User: How does a binder grip a surface made largely of prolines, alanines and valines, with a few charges among them? The target is a stress responsive protein from Alphaproteobacteria, and the binder is a 91-residue minibinder.

Target: MIRHIVLARLRTDLPQAETEALQAAIRGMKTEIPGILQIAVGADNSPEGLARGYGHAFTVDFVDASARDAYLPHPHHAEVAKALVAATQGGVDGLLVLDFEA

Starting binder: SNLSKEEKERIREENERTFDRAIELRKELFELLKNGTSEELLEKAAELKEVIESMQDSEEWKDIKRLLEQDYPNMMKLVEKKIEENKKKAQ

Structure prediction before any mutation:
Amino acid sequence: MIRHIVLARLRTDLPQAETEALQAAIRGMKTEIPGILQIAVGADNSPEGLARGYGHAFTVDFVDASARDAYLPHPHHAEVAKALVAATQGGVDGLLVLDFEA
Amino acid sequence: SNLSKEEKERIREENERTFDRAIELRKELFELLKNGTSEELLEKAAELKEVIESMQDSEEWKDIKRLLEQDYPNMMKLVEKKIEENKKKAQ
């Protein structure tokens, strides 16, 4: 299993409805893109003060590295990535992405 | 930037159409990965590359263009795998 982690410095001026629409689009990838086991998405609620402005996160669990590799160029992923970057302070530079085998 | 508001809006509209075309080409490539010929795959992938390269630079679109450019090698990994499979089936 590959766990794909995305942390985002979401824009603080983003209306709640737009945040919820983004979260729904992220969750929707599970039904549109093969090989996704689970998606989790939500706002940071860590009490330690170590978030460094990354107030939003999602994870995608893939069956294997092949499924993750096919996900990256997938058209549904591209549409969600466009929305995510538009919602993120600094665009791509406000994203932190980490993949690992779990 | 020295561009007028009208020129910025024109570029935005053209980039929206270019993005939509890139998405359509990716959909077509994913269909071709099922049963497409190597020639069809290479032709469509080359068209996708040209469309991405045609996207106009702008402050609003620089990050989206960067993502499309970064994802292209990932698409080519899938295309090349299918081309290799096609060669083995022809032997």

Model: Such small nonpolar side chains call for close packing, leaving polar groups to pair with backbone or charged neighbors. Every structure and outcome here is a model's prediction, not a lab result.

On binder helix 1, I23, R26, K27 and F30 cover the target's P73–H74–P75 stretch, while E16 and F19 meet target K82. Helix 3 spans the site from target V92 to A70. Each mutant is compared with the parent sequence, meaning the best design so far.

User: What happens to binding if we go with E16W/M75Y?

Model: Predicted binding gets much weaker. Binder E16 forms a salt bridge with target K82, and M75 rests on target P73. Tryptophan cannot pair with that charge, and tyrosine may crowd the proline, but the mutant has no reliable pose in which to check either idea.

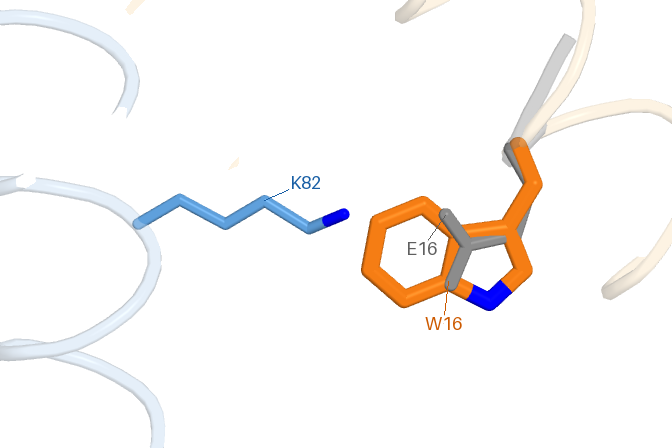
E16W overlaid on the parent's pose near target K82, with the old side chain gray, the new one orange and the target blue. Dashes in these pictures mark polar contacts in a single prediction; only those that persist from model to model count as bonds in the text.

User: Does F19E/F30N/L78I weaken binding?

Model: Yes, severely, in the prediction. In the parent sequence, F19 lies against target K82, F30 covers target P73 through P75, and L78 touches target A70. The mutant cannot be placed confidently, plausibly because two aromatic faces become polar, though L78I may contribute.

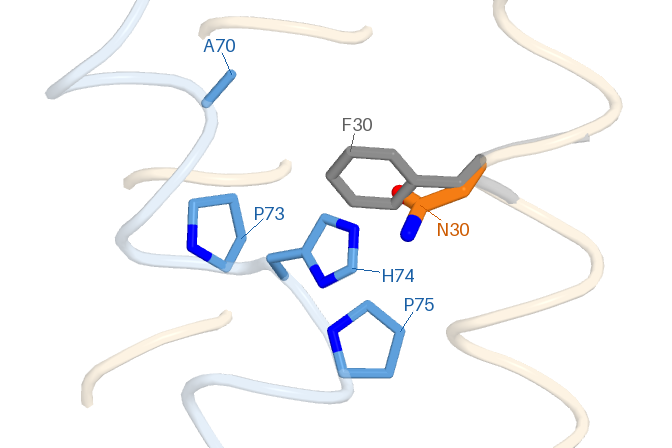
F30N overlaid on the parent's pose beside target A70, P73, H74 and P75.

User: Is D71A/N74H predicted to be the better binder here?

Model: Yes, it is predicted better and becomes the parent sequence. Binder D71 only grazes the target, whereas A71 settles against target P73. The new histidine keeps the asparagine's contacts with target L72 and P73. Elsewhere, binder R26 adds packing on P73 and D63 gains a hydrogen bond to the target's V92 backbone, while R66 lets go of target V92 and D93. A closer fit around the proline may explain the gain, but neither substitution can be credited alone.

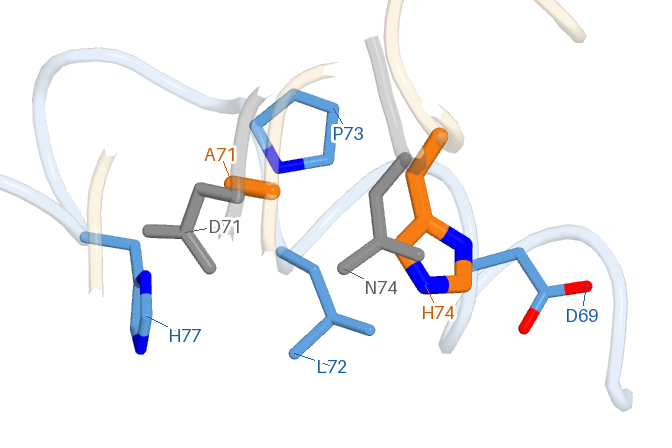
D71A and N74H with target D69, L72, P73 and H77.

User: If we swap in F30M/D63N, does the binder hold onto the target any differently?

Model: Yes, it is expected to lose much of its hold. Yet M30 touches the same three target residues as the phenylalanine, and N63 keeps the backbone bond to target V92 while adding V85 and G91. The contacts do not explain the drop; perhaps a flexible methionine replaces a flat ring poorly.

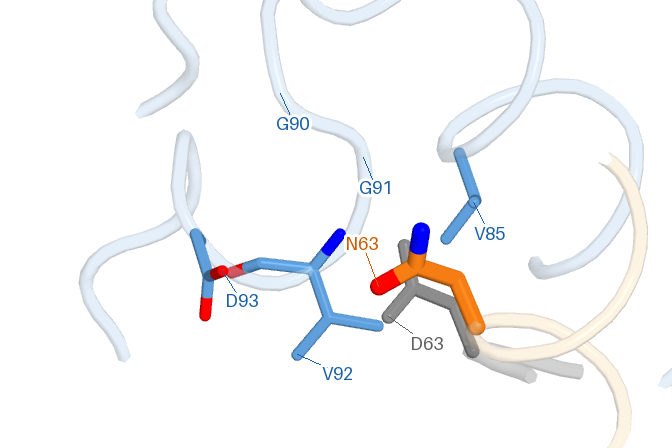
D63N with target V85, G90, G91, V92 and D93.

User: What happens with F19Y/H74V/K77Y?

Model: Modelled binding gets far weaker. Binder V74 and Y77 both pick up target D69, but Y19 keeps only K82 of the phenylalanine's target partners, losing A78 and E79. Binder E16 and W61 also lose K82. The new contacts apparently cannot offset the loosening around that lysine.

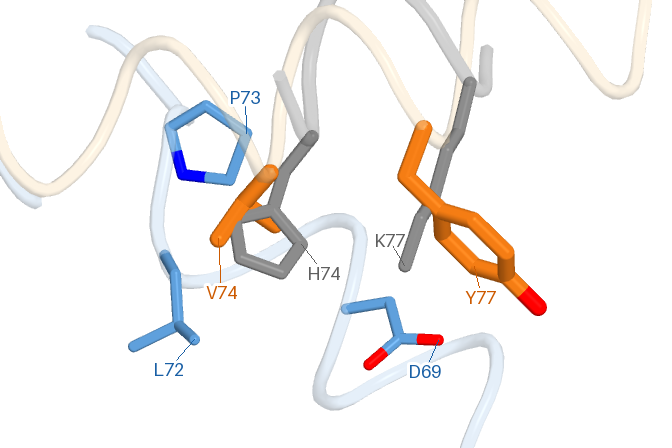
H74V and K77Y with target D69, L72 and P73.

User: Does R26Y/W61Y/L67Y weaken binding?

Model: Yes, the predicted loss is large. Y26 still touches both target prolines but lacks the arginine's hydrogen bond to the P73 backbone, while Y61 stays on target K82. Y67 leaves target V92 and hydrogen-bonds to target H77 and the L72 backbone. New hydrogen bonds must repay the cost of shedding water, so these may be worth less than the contacts they displace.

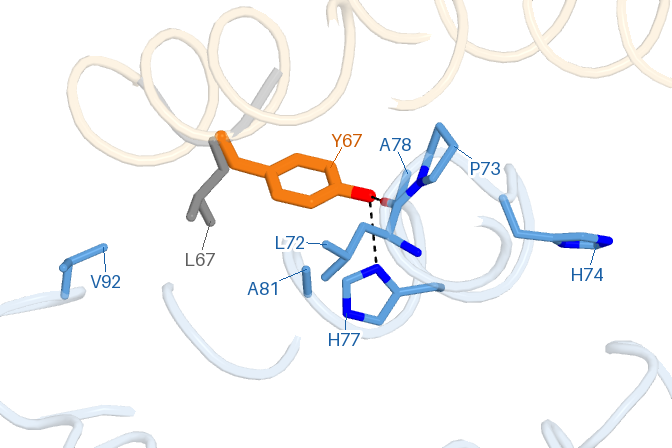
L67Y with target L72, H77, A78, A81 and V92.

User: Is F19H/R26V/W61D predicted to bind better?

Model: No, it is predicted worse. H19 retains only target K82, V26 reaches target P75 but cannot bond to the P73 backbone, and D61 makes no lasting contact despite a charge that could suit K82. All three side chains shrink, so lost reach is a plausible cause.

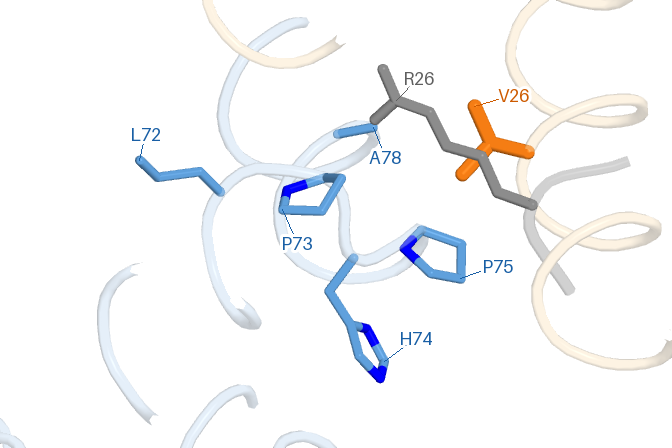
R26V with target L72, P73, H74, P75 and A78.

User: If we swap in E16D/R26Y/I64L, does the hold change?

Model: Yes, the computed hold is much weaker. D16 preserves the salt bridge to target K82, but Y26 gives up target P75 and the P73 backbone bond, and L64 loses target V85. Suspicion again falls on replacing the arginine, though that change is not isolated.

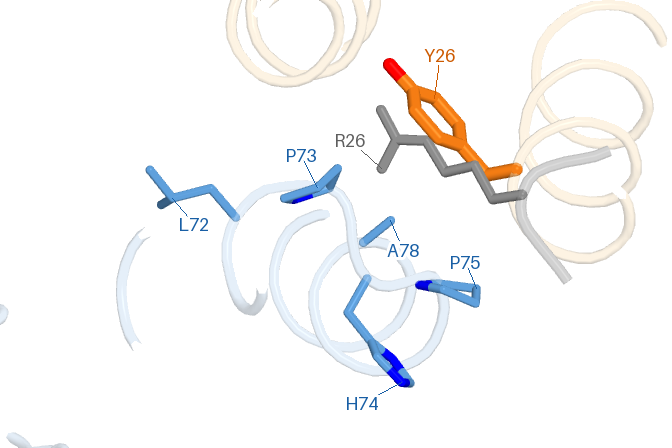
R26Y with target L72, P73, H74, P75 and A78.

User: What happens to binding with R66L/Y72H/K89A?

Model: It is predicted to improve, and this mutant becomes the parent sequence, with D71A/N74H retained. Binder R66 only brushes target V92, and L66 has no stable contact. Binder positions 72 and 89 have none before or after. The contacts leave the gain unexplained, although an indirect effect on helix 3 is possible.

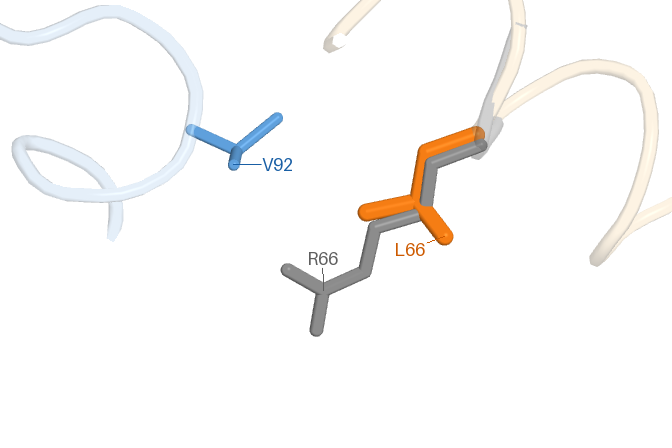
R66L with target V92.

User: Does A22N/K49F/E50K weaken binding?

Model: Yes, predicted binding drops sharply, leaving no dependable pose. None of these binder residues steadily touches the target in the parent sequence, so the harm may come through the fold. Asparagine favors helices less than alanine does, and the other two substitutions alter the charges on helix 2.

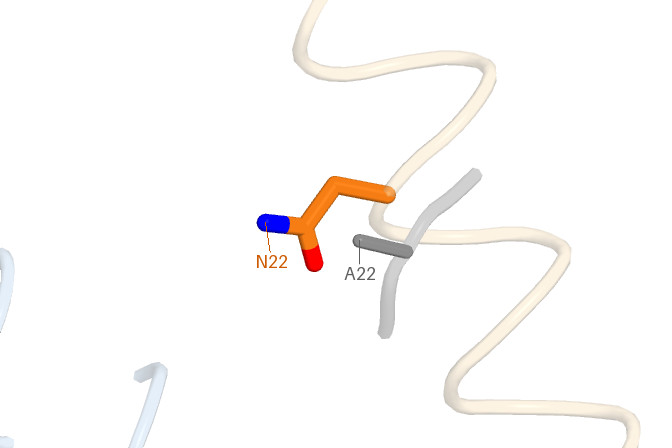
A22N overlaid on the parent's pose, with no target residue near enough to draw.

User: Is K49F/V79I predicted to be the better binder?

Model: No, it is predicted far worse, and its placement is uncertain. Neither binder position normally engages the target, so contacts offer no explanation. K49F is shared with the previous mutant and might disturb how the helices assemble, but it has company both times.

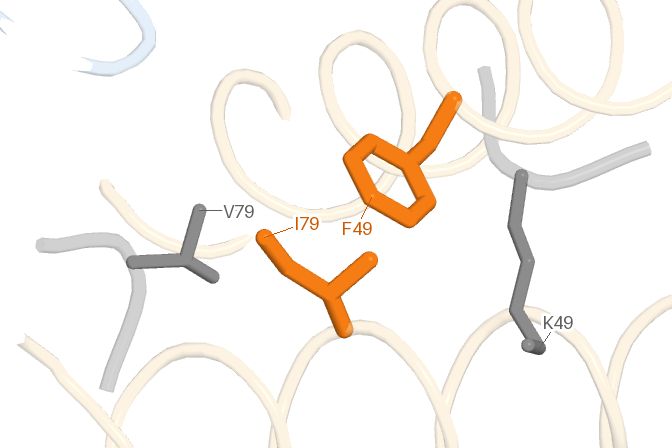
K49F and V79I overlaid on the parent's pose, with no target residue near enough to draw.

User: With K27I/L67Q/M75Y, does the binder hold on any differently?

Model: Yes, its modelled hold is far poorer. Binder K27, L67 and M75 sit against target P75, V92 and P73, respectively, and no convincing complex emerges once they change. Glutamine brings a polar amide to a nonpolar contact, and M75Y again may be too bulky beside the proline.

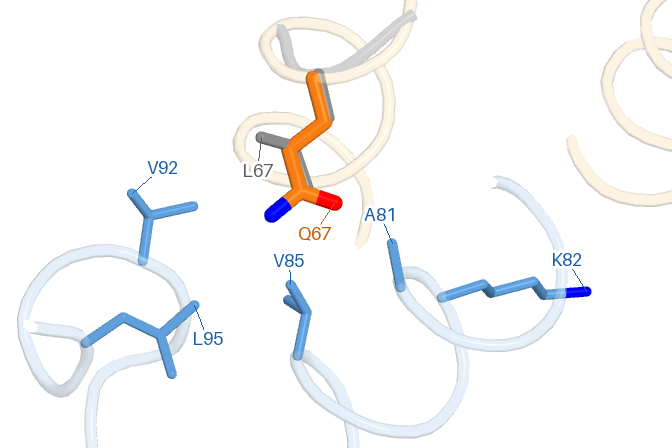
L67Q with target A81, K82, V85, V92 and L95.

User: What happens if we go with R26I/D63N?

Model: Predicted binding gets weaker. I26 keeps target P75 but loses both the packing and the hydrogen bond at P73. N63 preserves the aspartate's contacts and adds target G91. Binder A71 and I64 also slip off target P73 and V85, respectively. The looser grip on P73 seems the likelier cause, despite added packing from binder I23 and L67.

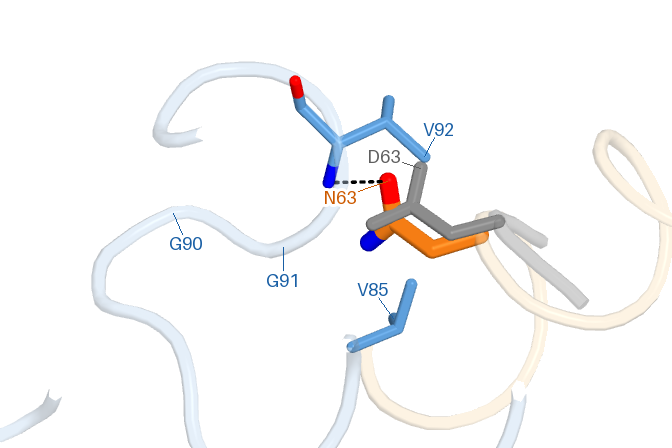
D63N with target V85, G90, G91 and V92.

User: Does W61Y/D63L weaken binding?

Model: No, computed binding looks about the same, and the parent sequence stays. Y61 lies against target K82 as the tryptophan does. L63 gives up the backbone bond to target V92 but touches V85, G91 and V92, while binder L67 loses V92. Nonpolar packing may compensate for the missing bond.

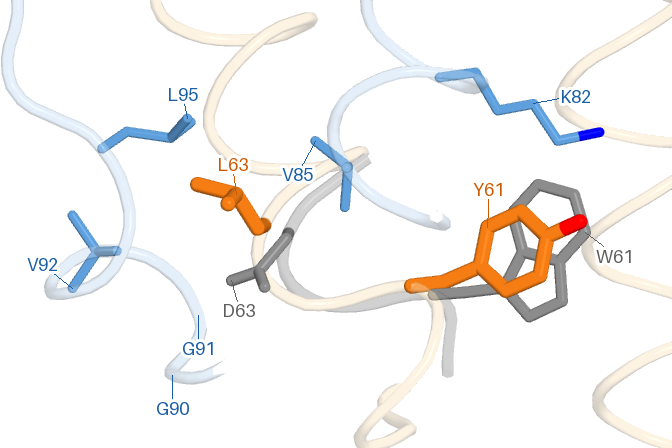
D63L and W61Y with target K82, V85, G91 and V92.

User: Is F19R/D63Q/M75I predicted to bind better?

Model: No, it is predicted much worse. The parent sequence puts F19 on target A78 and K82, D63 on target V85 and V92, and M75 on target P73. Arginine could repel K82, and branched isoleucine may fit the proline poorly, but there is no trustworthy pose to confirm this.

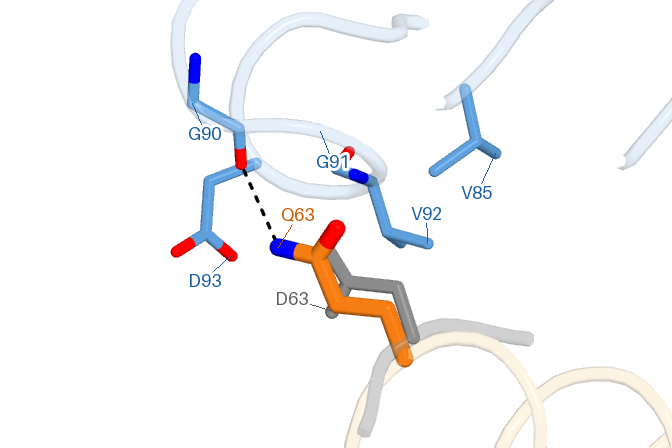
D63Q with target V85, G90, G91, V92 and D93.

User: If we swap in A71E/H74Y, is the hold any different?

Model: Not really; it is predicted comparable, so neither substitution is carried forward. E71 touches target L72 in place of P73. Y74 keeps target L72 and P73 and adds D69, which also forms a salt bridge with binder K77. This edge seems to accept larger side chains, even a charged one, while packing persists.

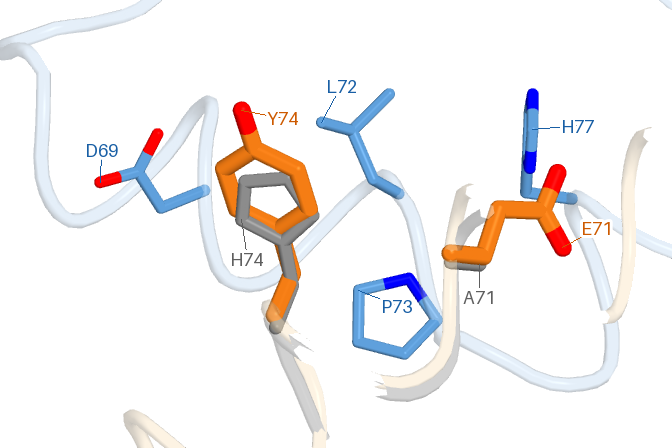
A71E and H74Y with target D69, L72, P73 and H77.

User: What happens to binding with F19L/R26K?

Model: It weakens in the prediction. L19 keeps target K82 but loses A78, and binder W61 comes off K82. K26 still bonds to the target's P73 backbone, though its packing shifts from P73 to A78. Preserving that bond and charge is apparently not enough in this pair.

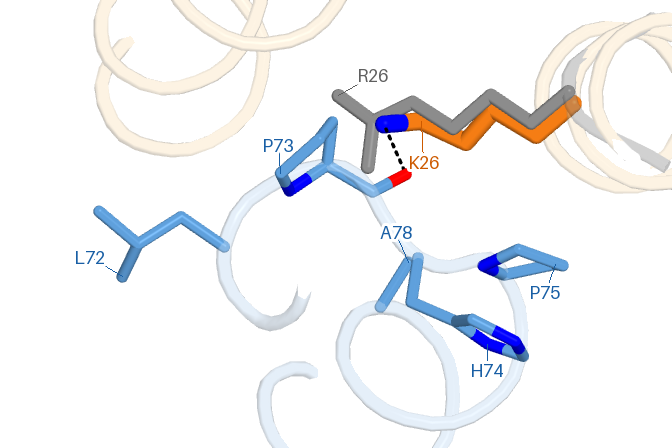
R26K with target L72, P73, H74, P75 and A78.

User: Does F30L/D63V/M75L weaken binding?

Model: Yes, it is expected to weaken greatly. L30 reaches target H74 and P75 but misses P73, which binder L75 still touches. V63 packs near target V92 without the backbone bond, and binder L67 loses V92. Since W61Y/D63L tolerates those last two losses, the missing ring at position 30 is a reasonable suspect.

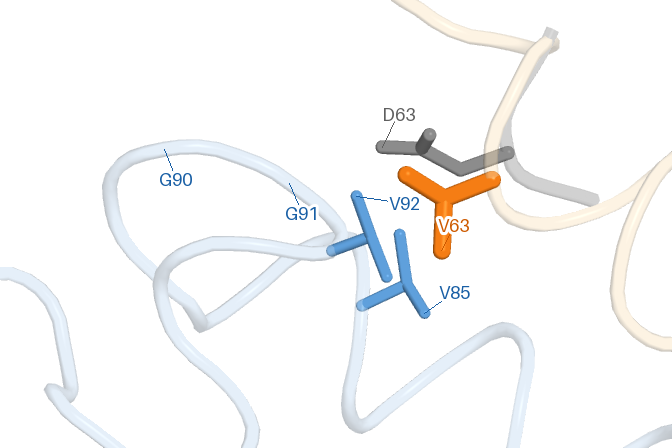
D63V with target V85, G90, G91 and V92.

User: Does K27L/F30S change how the binder holds on?

Model: Yes, its predicted hold is far weaker. L27 maintains the lysine's contact with target P75, but S30 merely skims that proline, where phenylalanine covers P73 through P75. Serine is probably too small and polar to replace the ring.

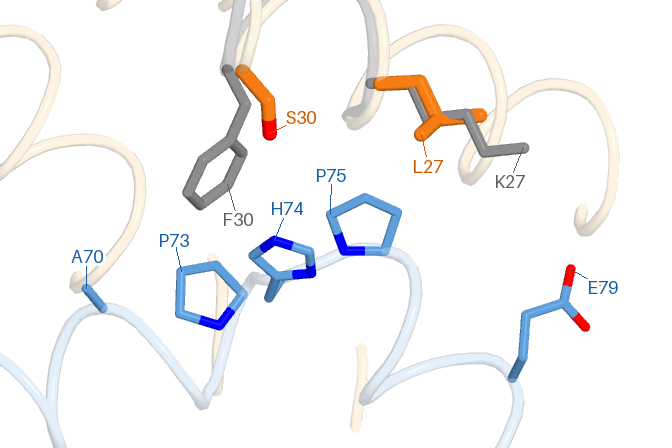
F30S and K27L with target A70, P73, H74, P75 and E79.

User: Which design comes out best overall?

Model: The one carrying R66L/D71A/Y72H/N74H/K89A, which has a confidently modelled interface and is predicted to bind far better than the starting design.

Its sequence is: SNLSKEEKERIREENERTFDRAIELRKELFELLKNGTSEELLEKAAELKEVIESMQDSEEWKDIKLLLEQAHPHMMKLVEKKIEENKKAAQ

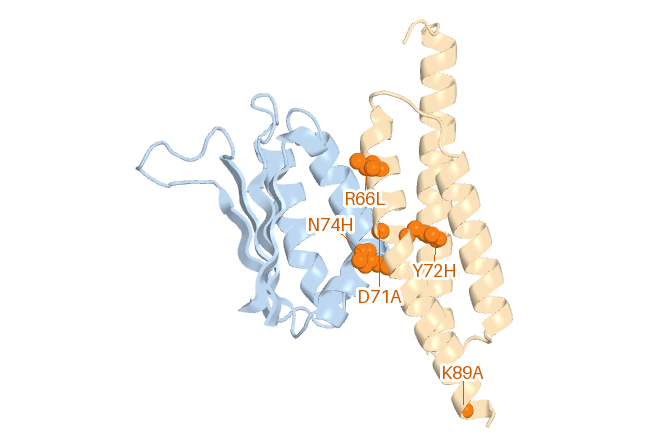
The final complex, with the target pale blue, the binder pale orange and side chains that differ from the start as orange spheres.

User: So what does this target want from a binder?

Model: The predictions favor close coverage of target P73 through P75. On the binder, that means an aromatic ring at F30, an arginine at 26 that both packs and bonds to backbone, and A71, H74 and flexible M75 gathered around target P73. At target K82, they favor an acid at binder position 16, with nonpolar support from F19, I64 and an aromatic residue at 61. Binder D63, I64 and L67 cover target V85 and V92.

There is some latitude, since W61Y/D63L and A71E/H74Y are each predicted roughly neutral. The predictions disfavor mutants that replace F19, R26, F30 or M75, put polar groups at 67, or carry K49F, although each is seen only in combination with other substitutions. Extra contacts alone do not ensure better predicted binding, and positions away from the interface can shift it in either direction.